# Interface edits in a minibinder against a YlxR domain-containing protein

The target was a YlxR domain-containing protein from Chloroflexota.

Target sequence: MPRSSHTPERTCIACGRKLPKRELLRIVRTPEGQIAPDLTGKTAGRGAYLCSSPECWQKGIYRGGLERGLKASLSAQEQKLLLDFYQEQAKMNVAVEG

Starting binder sequence: HHHHQEELERELRRLRYLMRQLMRRIRRKQRELRALEAADAAAAAGGADGDARAARERRQRIVMLKFFLEALFQILKRLYRKYLRVRRQQ

Modelled complex:
Amino acid sequence: MPRSSHTPERTCIACGRKLPKRELLRIVRTPEGQIAPDLTGKTAGRGAYLCSSPECWQKGIYRGGLERGLKASLSAQEQKLLLDFYQEQAKMNVAVEG
Amino acid sequence: HHHHQEELERELRRLRYLMRQLMRRIRRKQRELRALEAADAAAAAGGADGDARAARERRQRIVMLKFFLEALFQILKRLYRKYLRVRRQQ
Repeated sequence: MPRSSHTPERTCIACGRKLPKRELLRIVRTPEGQIAPDLTGKTAGRGAYLCSSPECWQKGIYRGGLERGLKASLSAQEQKLLLDFYQEQAKMNVAVEG
Repeated sequence: HHHHQEELERELRRLRYLMRQLMRRIRRKQRELRALEAADAAAAAGGADGDARAARERRQRIVMLKFFLEALFQILKRLYRKYLRVRRQQ
């Protein structure tokens, strides 16, 4: 029973650190080919994980990290939407986690 | 002991402010989505220049905005649940 609270670990695609899944943000490529953030962790599709560091999100979006993990190109529009989402979530996660 | 009540009131004010800010952002993205959907409908009716590439990019942006809005609604639900938890301690 003591391991019931253990969260599986995933690797941040940008920095390579292994962290509990709850500390990472999942980006998913759905079977229909859509690229989107996944706060539930349960959206069907290939996932890639980023830690909350701004540097890791910059690398994931613009230096090939997400493209490598999702096996898909990111358009400029997808890059902008993902960055906008990260910035809004970072503001709100501080308040929600409090 | 009165510090605890003051802290709860401050946290409730902060949560309300963040929910209001998030709602404004959701409304802005909903307006953007409605504008894109209206442009897509106008193109289908044959009233706009038919650049097939532009139409594909518009439809892709529509889908991305829908996913983005769902994620923002999930954040709002989490904020509201926290607001209720803090209010119950009052």

All structures and binding outcomes described here were computed, and none was measured.

## Mutant 1

The binder edits A71I and R78V gave a mutant that was predicted to bind worse than its parent, the starting design. Both put branched hydrophobic side chains on helix 2. Neither design could be placed reliably on the target, so no contacts explained the difference.

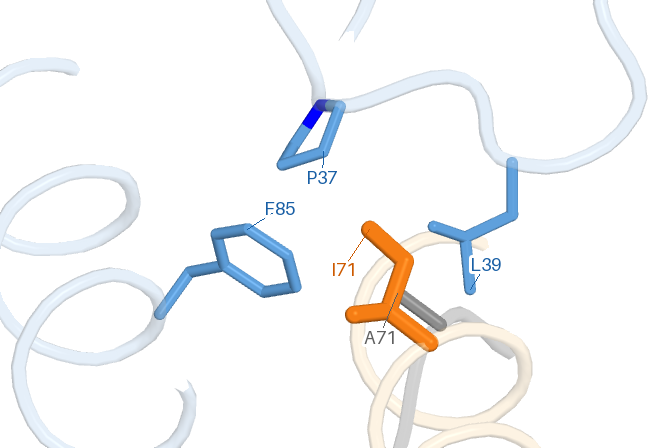
A71I near target P37, L39 and F85, with the old side chain in gray, the new one in orange and target residues in blue. Only one of the repeated predictions is pictured each time, with dashes for its possible hydrogen bonds; a bond that most other predictions lack is treated as absent in the text.

## Mutant 2

With V63L, L79E and K82I, the binder was inferior by the score, and the starting design remained the parent. Adding a glutamate and removing a lysine made helix 2 less positive, but the binding mode stayed undefined and the cause could not be traced.

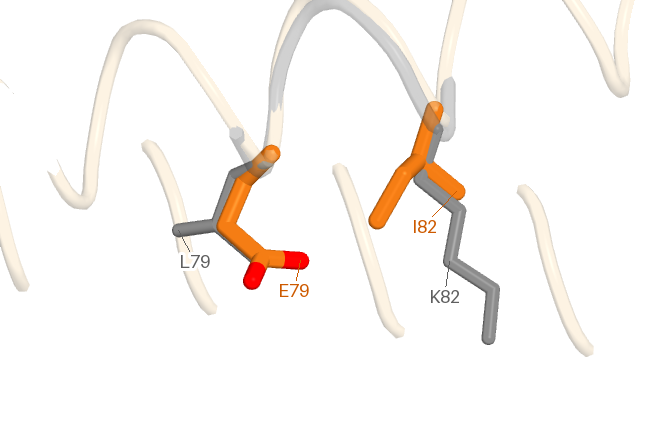
K82I and L79E, with the old binder superimposed on the new pose and no target residue near enough to be drawn.

## Mutant 3

R28A and M64F made the modelled interaction stronger, and this mutant became the parent. A well-defined complex emerged, in which binder F64 lay against target A36, P37, L81 and L82. This hydrophobic patch, where a strand meets a helix, plausibly suited a large nonpolar ring. Binder A28, on helix 1, made no consistent contact, although removing the arginine may also have contributed.

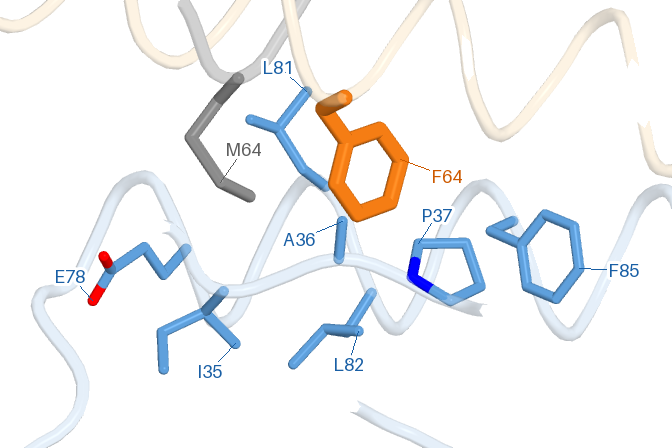
M64F among target A36, P37, L81, L82 and their neighbors.

## Mutant 4

The mutant carrying R25M and K82M was predicted to bind far worse. In the parent, R25 on helix 1 formed a salt bridge with target E88, and K82 on helix 2 rested against target V96 and G98. The mutant had no dependable placement. Methionine retains a long, flexible chain but lacks the charge, suggesting that a positive group mattered at one or both sites.

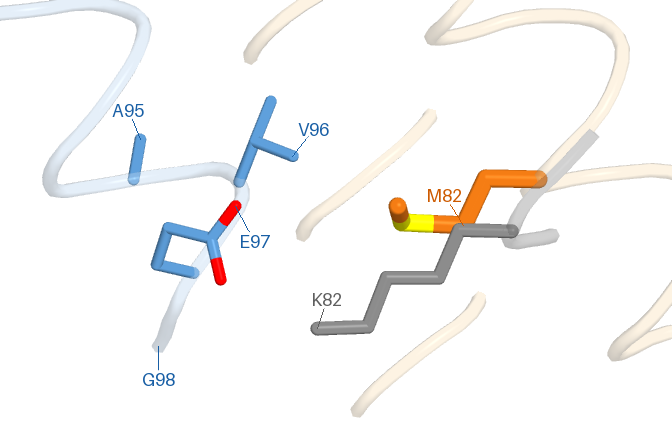
K82M beside target A95, V96, E97 and G98.

## Mutant 5

Combining R25K with F67W weakened the modelled interaction. The parent's R25 had paired with target E88 and its F67 had contacted target A36 and T43, whereas the mutant's orientation was uncertain. Lysine may have lacked arginine's reach and hydrogen-bonding geometry, or tryptophan may have been too bulky beside the target's strand and loop.

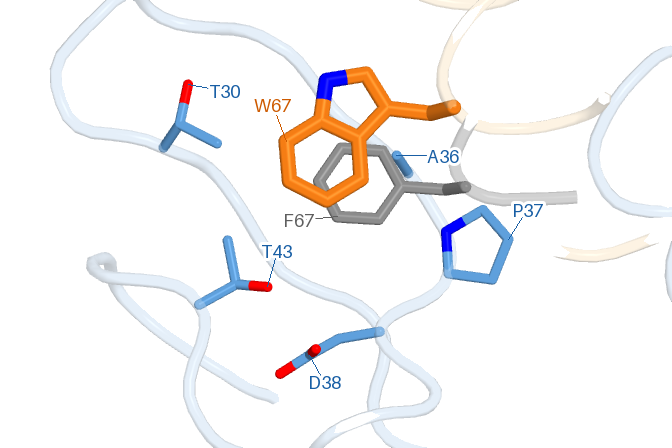
F67W with target T30, A36, P37, D38 and T43.

## Mutant 6

E57V, R61I and F64W produced a design inferior to the parent by the score. Binder E57 had only grazed target Q77, and R61 had grazed Q77 and L81, while F64 occupied the hydrophobic patch. No reliable complex remained. The larger indole at position 64 may have fitted poorly, though replacing two charged residues with branched ones less suited to a helix could also have hurt.

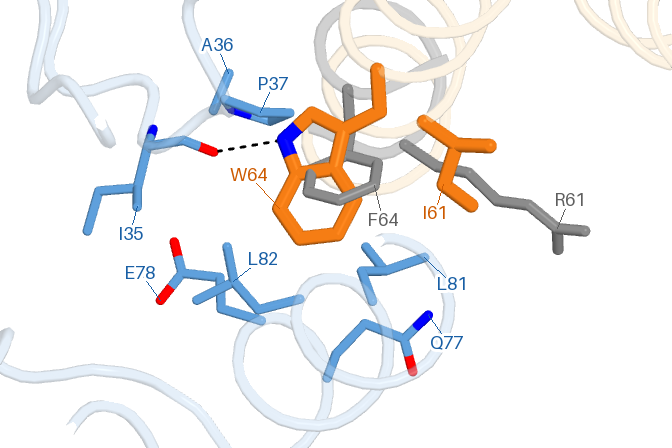
F64W and R61I near target A36, P37, Q77, L81 and L82.

## Mutant 7

After E57L, R59H and K82Y, the binder was predicted to bind worse. In the parent, R59 had no persistent partner and E57 only brushed target Q77, but K82 lay against V96 and G98 at the target's C-terminus. A rigid, neutral ring may have suited that acidic end less well than lysine, although the mutant's contacts were too uncertain to confirm this.

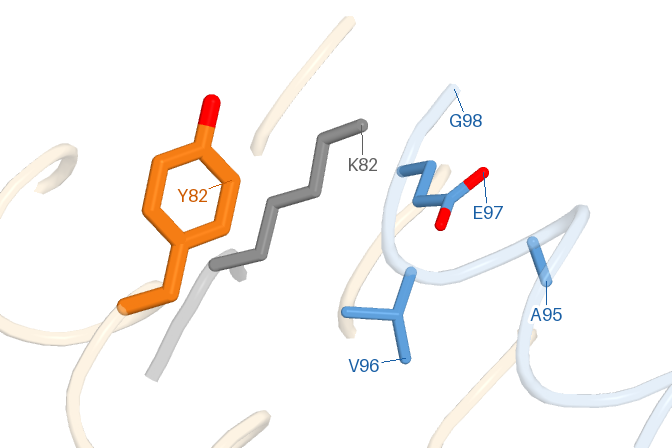
K82Y next to target A95, V96, E97 and G98.

## Mutant 8

The modelled interaction became weaker with E57Y, V63N and R78D. In the parent, V63 leaned on target Q34, R78 lay along target V96, and E57 skimmed target Q77. The mutant lacked a clear binding mode. Aspartate at position 78 shortened the side chain and reversed its charge near an acidic stretch of the target, one possible liability among the three edits.

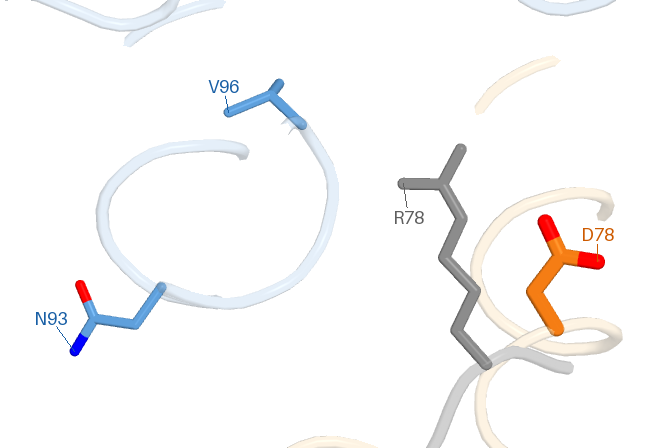
R78D opposite target N93 and V96.

## Mutant 9

F64M and F67M left predicted binding about the same, and the parent was kept. Binder M64 retained target L81 but exchanged A36, P37 and L82 for Q77 and E78. Binder M67 retained target A36 and exchanged T43 for T30.

Elsewhere, binder A71, I75 and R78 gained contacts with target P37, F85 and L39, respectively, while binder F68 lost target E88. These shifts may have offset one another. In this combination, an aromatic ring at position 64 was dispensable.

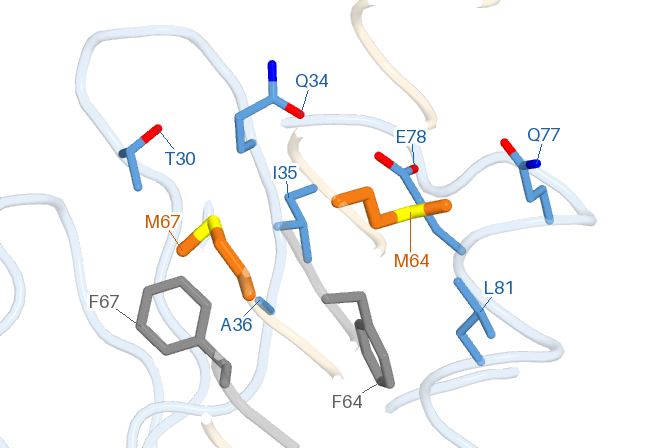
F64M and F67M with target T30, A36, Q77, E78, L81 and nearby residues.

## Mutant 10

The pair R25Y and R59T was inferior by the score. The mutant could not be positioned with confidence. Because binder R59 had made no lasting contact, the simpler inference concerned position 25, where a neutral tyrosine could not reproduce the salt bridge to target E88.

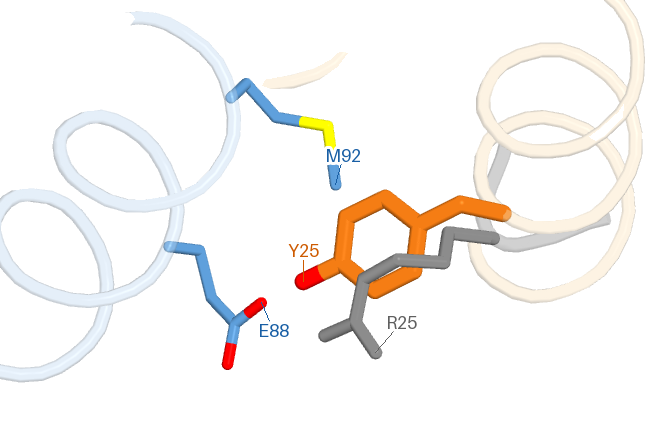
R25Y facing target E88 and M92.

## Mutant 11

R25N, V63D and A71I made the modelled interaction much weaker. In the parent, R25 paired with target E88, V63 contacted target Q34, and the small A71 sat against target L39 and F85. The mutant adopted no trustworthy arrangement. Loss of the salt bridge, an added negative charge and crowding by isoleucine were all plausible causes that could not be separated.

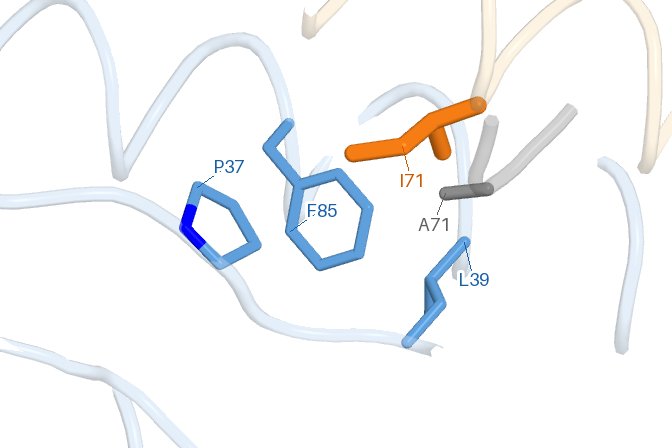
A71I beside target P37, L39 and F85.

## Mutant 12

With Q60T and L79V, the binder was predicted to bind better, and both edits were carried forward. Binder Q60 had hydrogen-bonded to target E78, whereas T60 rested against target Q77. The smaller V79 kept its predecessor's contact with target V96 but gave up A95.

On helix 1, R14 gained a hydrogen bond to the backbone of target A95 and L18 reached target V96, while I75 on helix 2 lost target Q89. The shorter side chains may have let the binder settle so that helix 1 engaged more fully.

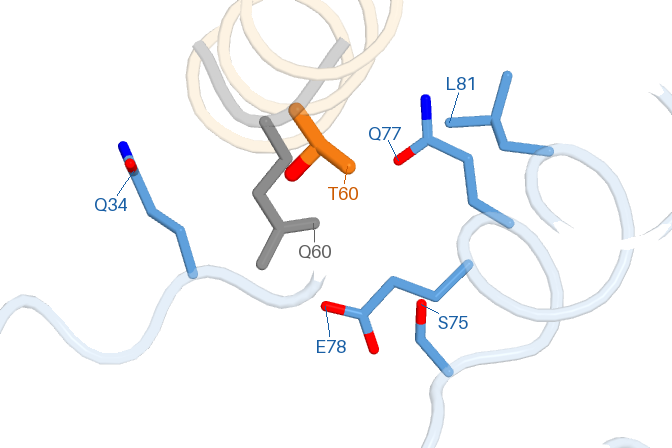
Q60T among target Q34, S75, Q77, E78 and L81.

## Mutant 13

R25P and I75V were together inferior to the new parent by the score. Binder R25 had formed a salt bridge with target E88 and lain against M92, albeit near the like-charged K91. P25 kept only a faint contact with M92. Binder I75 had also contacted target M92, whereas V75 merely brushed V96. Reduced coverage of M92, the missing salt bridge and proline's tendency to disrupt helices could each have contributed.

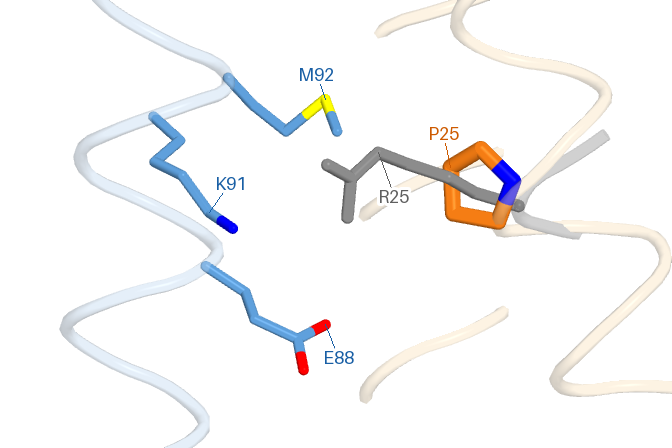
R25P near target E88, K91 and M92.

## Mutant 14

Introducing R14Q, R25P and R61A weakened the modelled interaction. Binder Q14 lost the hydrogen bonds that arginine had made to the backbone of target A95 and V96, and P25 only skimmed target E88. Binder R61 had lain against target L81, whereas A61 made marginal contact with Q77 and L81. The salt bridge from binder K29 to target E88 also disappeared, as did the contact of binder V79 with target V96. Much of the cost probably came from loosening helix 1.

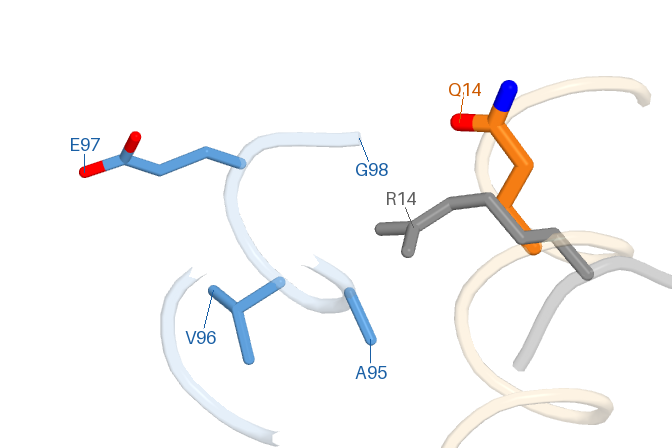
R14Q alongside target A95, V96, E97 and G98.

## Mutant 15

A mutant with R25G, E57D and F64Y was predicted to bind far worse. In the parent, R25 engaged target E88 and M92, E57 contacted target Q77 and shared a backbone hydrogen bond with it, and F64 nestled among target I35, A36, P37, L81 and L82. No credible placement survived the edits. Tyrosine may have forced a hydroxyl into a nonpolar site, while glycine removed the charged side chain and, like aspartate, could have destabilized its helix.

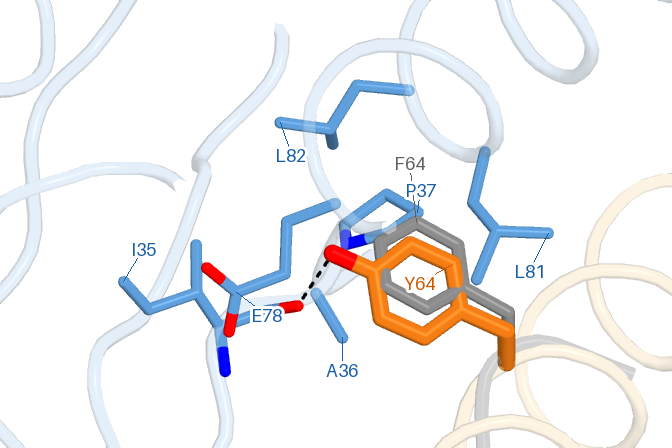
F64Y with target I35, A36, P37, E78, L81 and L82.

## Mutant 16

L72R and R78F yielded a design that was inferior by the score. Binder R72 kept leucine's contact with target M92 and added a salt bridge to E88, along with hydrogen bonds to Q89 and the E88 backbone. Binder F78 lay against target V96, where R78 had only lightly touched N93 and V96. These richer contacts did not explain the outcome, although the cost of stripping water from the new arginine may have outweighed them.

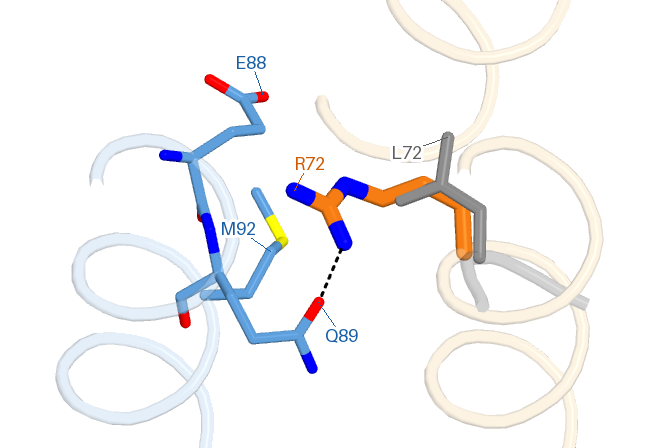
L72R opposite target E88, Q89 and M92.

## Mutant 17

F67Q, L72Y and Y83F made the modelled interaction far stronger, and this mutant became the parent. Binder F67 had lain over target A36, P37 and D38. Q67 kept P37 and hydrogen-bonded to the backbone of target L39, in a loop whose main chain was accessible to an amide. Binder L72 had contacted target M92, whereas Y72 lay against E88 and hydrogen-bonded to it.

Position 83 had no stable contact before or after. Binder V63 gained target A36, and binder K29 lost its salt bridge to target E88. The new hydrogen bonds from uncharged side chains were a likely source of the gain, but no edit was tested alone.

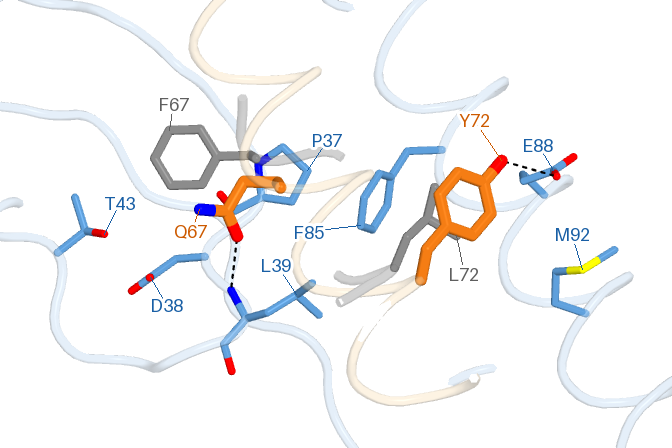
F67Q and L72Y near target P37, D38, L39, F85, E88 and M92.

## Mutant 18

The combination of L22T, V63I and A71V was superior by the score and was carried forward. Binder A71 had contacted only target F85, whereas V71 also reached L39 and Q89. Binder position 63 shifted from target A36 to Q34, and position 22 remained at the fringe of target M92. Binder Y72 gained target M92, and binder I75 and R78 both settled against target V96.

Valine may have filled space that alanine left open. Isoleucine had appeared at position 71 in two poorer mutants, hinting at a size limit, although their parents and accompanying edits differed.

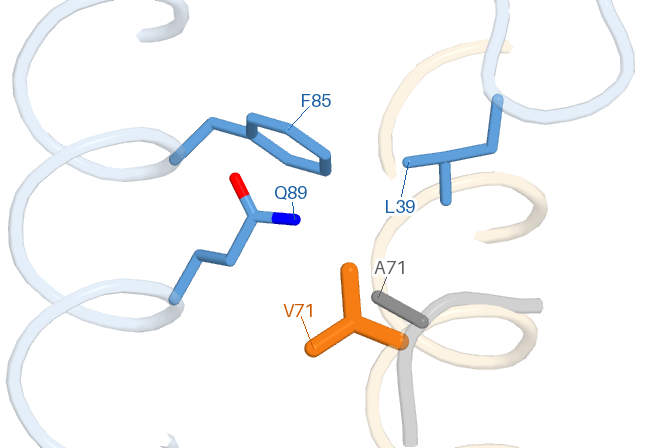
A71V among target L39, F85 and Q89.

## Mutant 19

With F64M, Q67E and K82E, the binder was predicted to bind far worse and was not retained. In the parent, F64 covered the hydrophobic patch, Q67 hydrogen-bonded to the backbone of target L39, and K82 did so to the backbone of target V96 and E97. The mutant's binding mode was unresolved.

Because F64M had been tolerated in mutant 9, the glutamates were the likelier cause. Their charged side chains cannot donate hydrogen bonds to backbone carbonyls, and they may have been repelled by target D38 and E97.

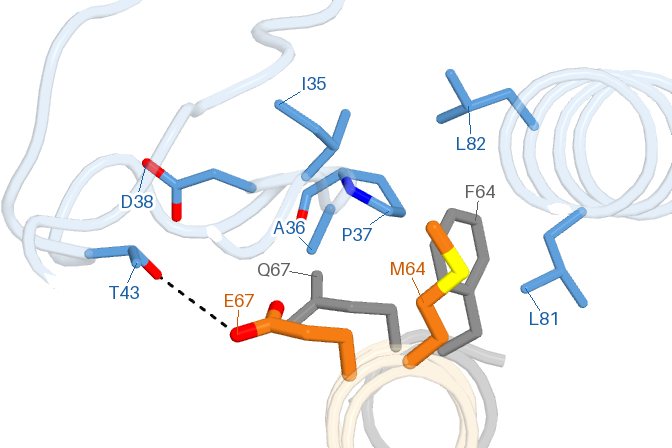
F64M and Q67E beside target A36, P37, D38, T43, L81 and L82.

## Final design and predicted preferences

Mutant 18 was the best design overall and was predicted to bind far better than the starting design. It carried L22T, R28A, Q60T, V63I, M64F, F67Q, A71V, L72Y, L79V and Y83F, and its interface was modelled with confidence.

Final binder sequence: HHHHQEELERELRRLRYLMRQTMRRIRAKQRELRALEAADAAAAAGGADGDARAARERRTRIIFLKQFLEVYFQILKRVYRKFLRVRRQQ

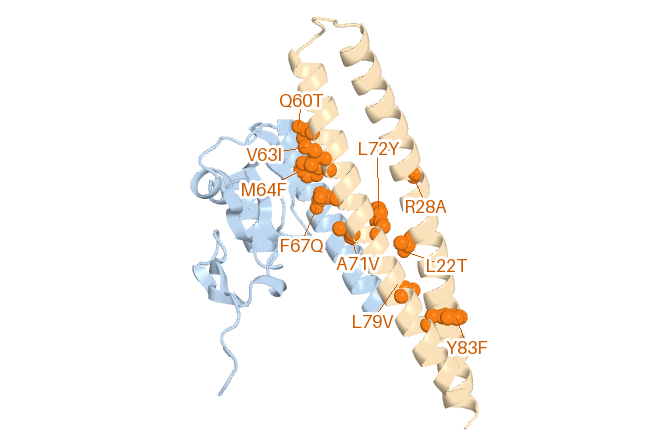
The whole final complex, with the target in pale blue, the binder in pale orange and side chains that differ from the start as orange spheres.

The predictions favored a largely hydrophobic face on binder helix 2. It comprised phenylalanine at 64 against target A36, P37, L81 and L82, F68 against target D84, F85 and E88, a compact valine at 71 between target L39 and F85, and aliphatic residues at 75 and 79 over target M92 and V96. Around this face, they favored neutral hydrogen-bonding side chains: T60 for target Q34, Q67 for the target L39 backbone and Y72 for target E88.

Long, positively charged side chains were favored along the target's last helix. Binder R25 and R78 formed salt bridges with target E88 and E97, respectively, while binder R14 and K82 hydrogen-bonded to the target backbone between A95 and E97.

Since edits always came in groups, preferences at single positions remained inferences. With that caveat, the predictions favored keeping those basic residues and E57, and avoiding acidic side chains at binder positions 63, 67, 78 and 82, tryptophan or tyrosine at 64, isoleucine at 71, and proline or glycine at 25.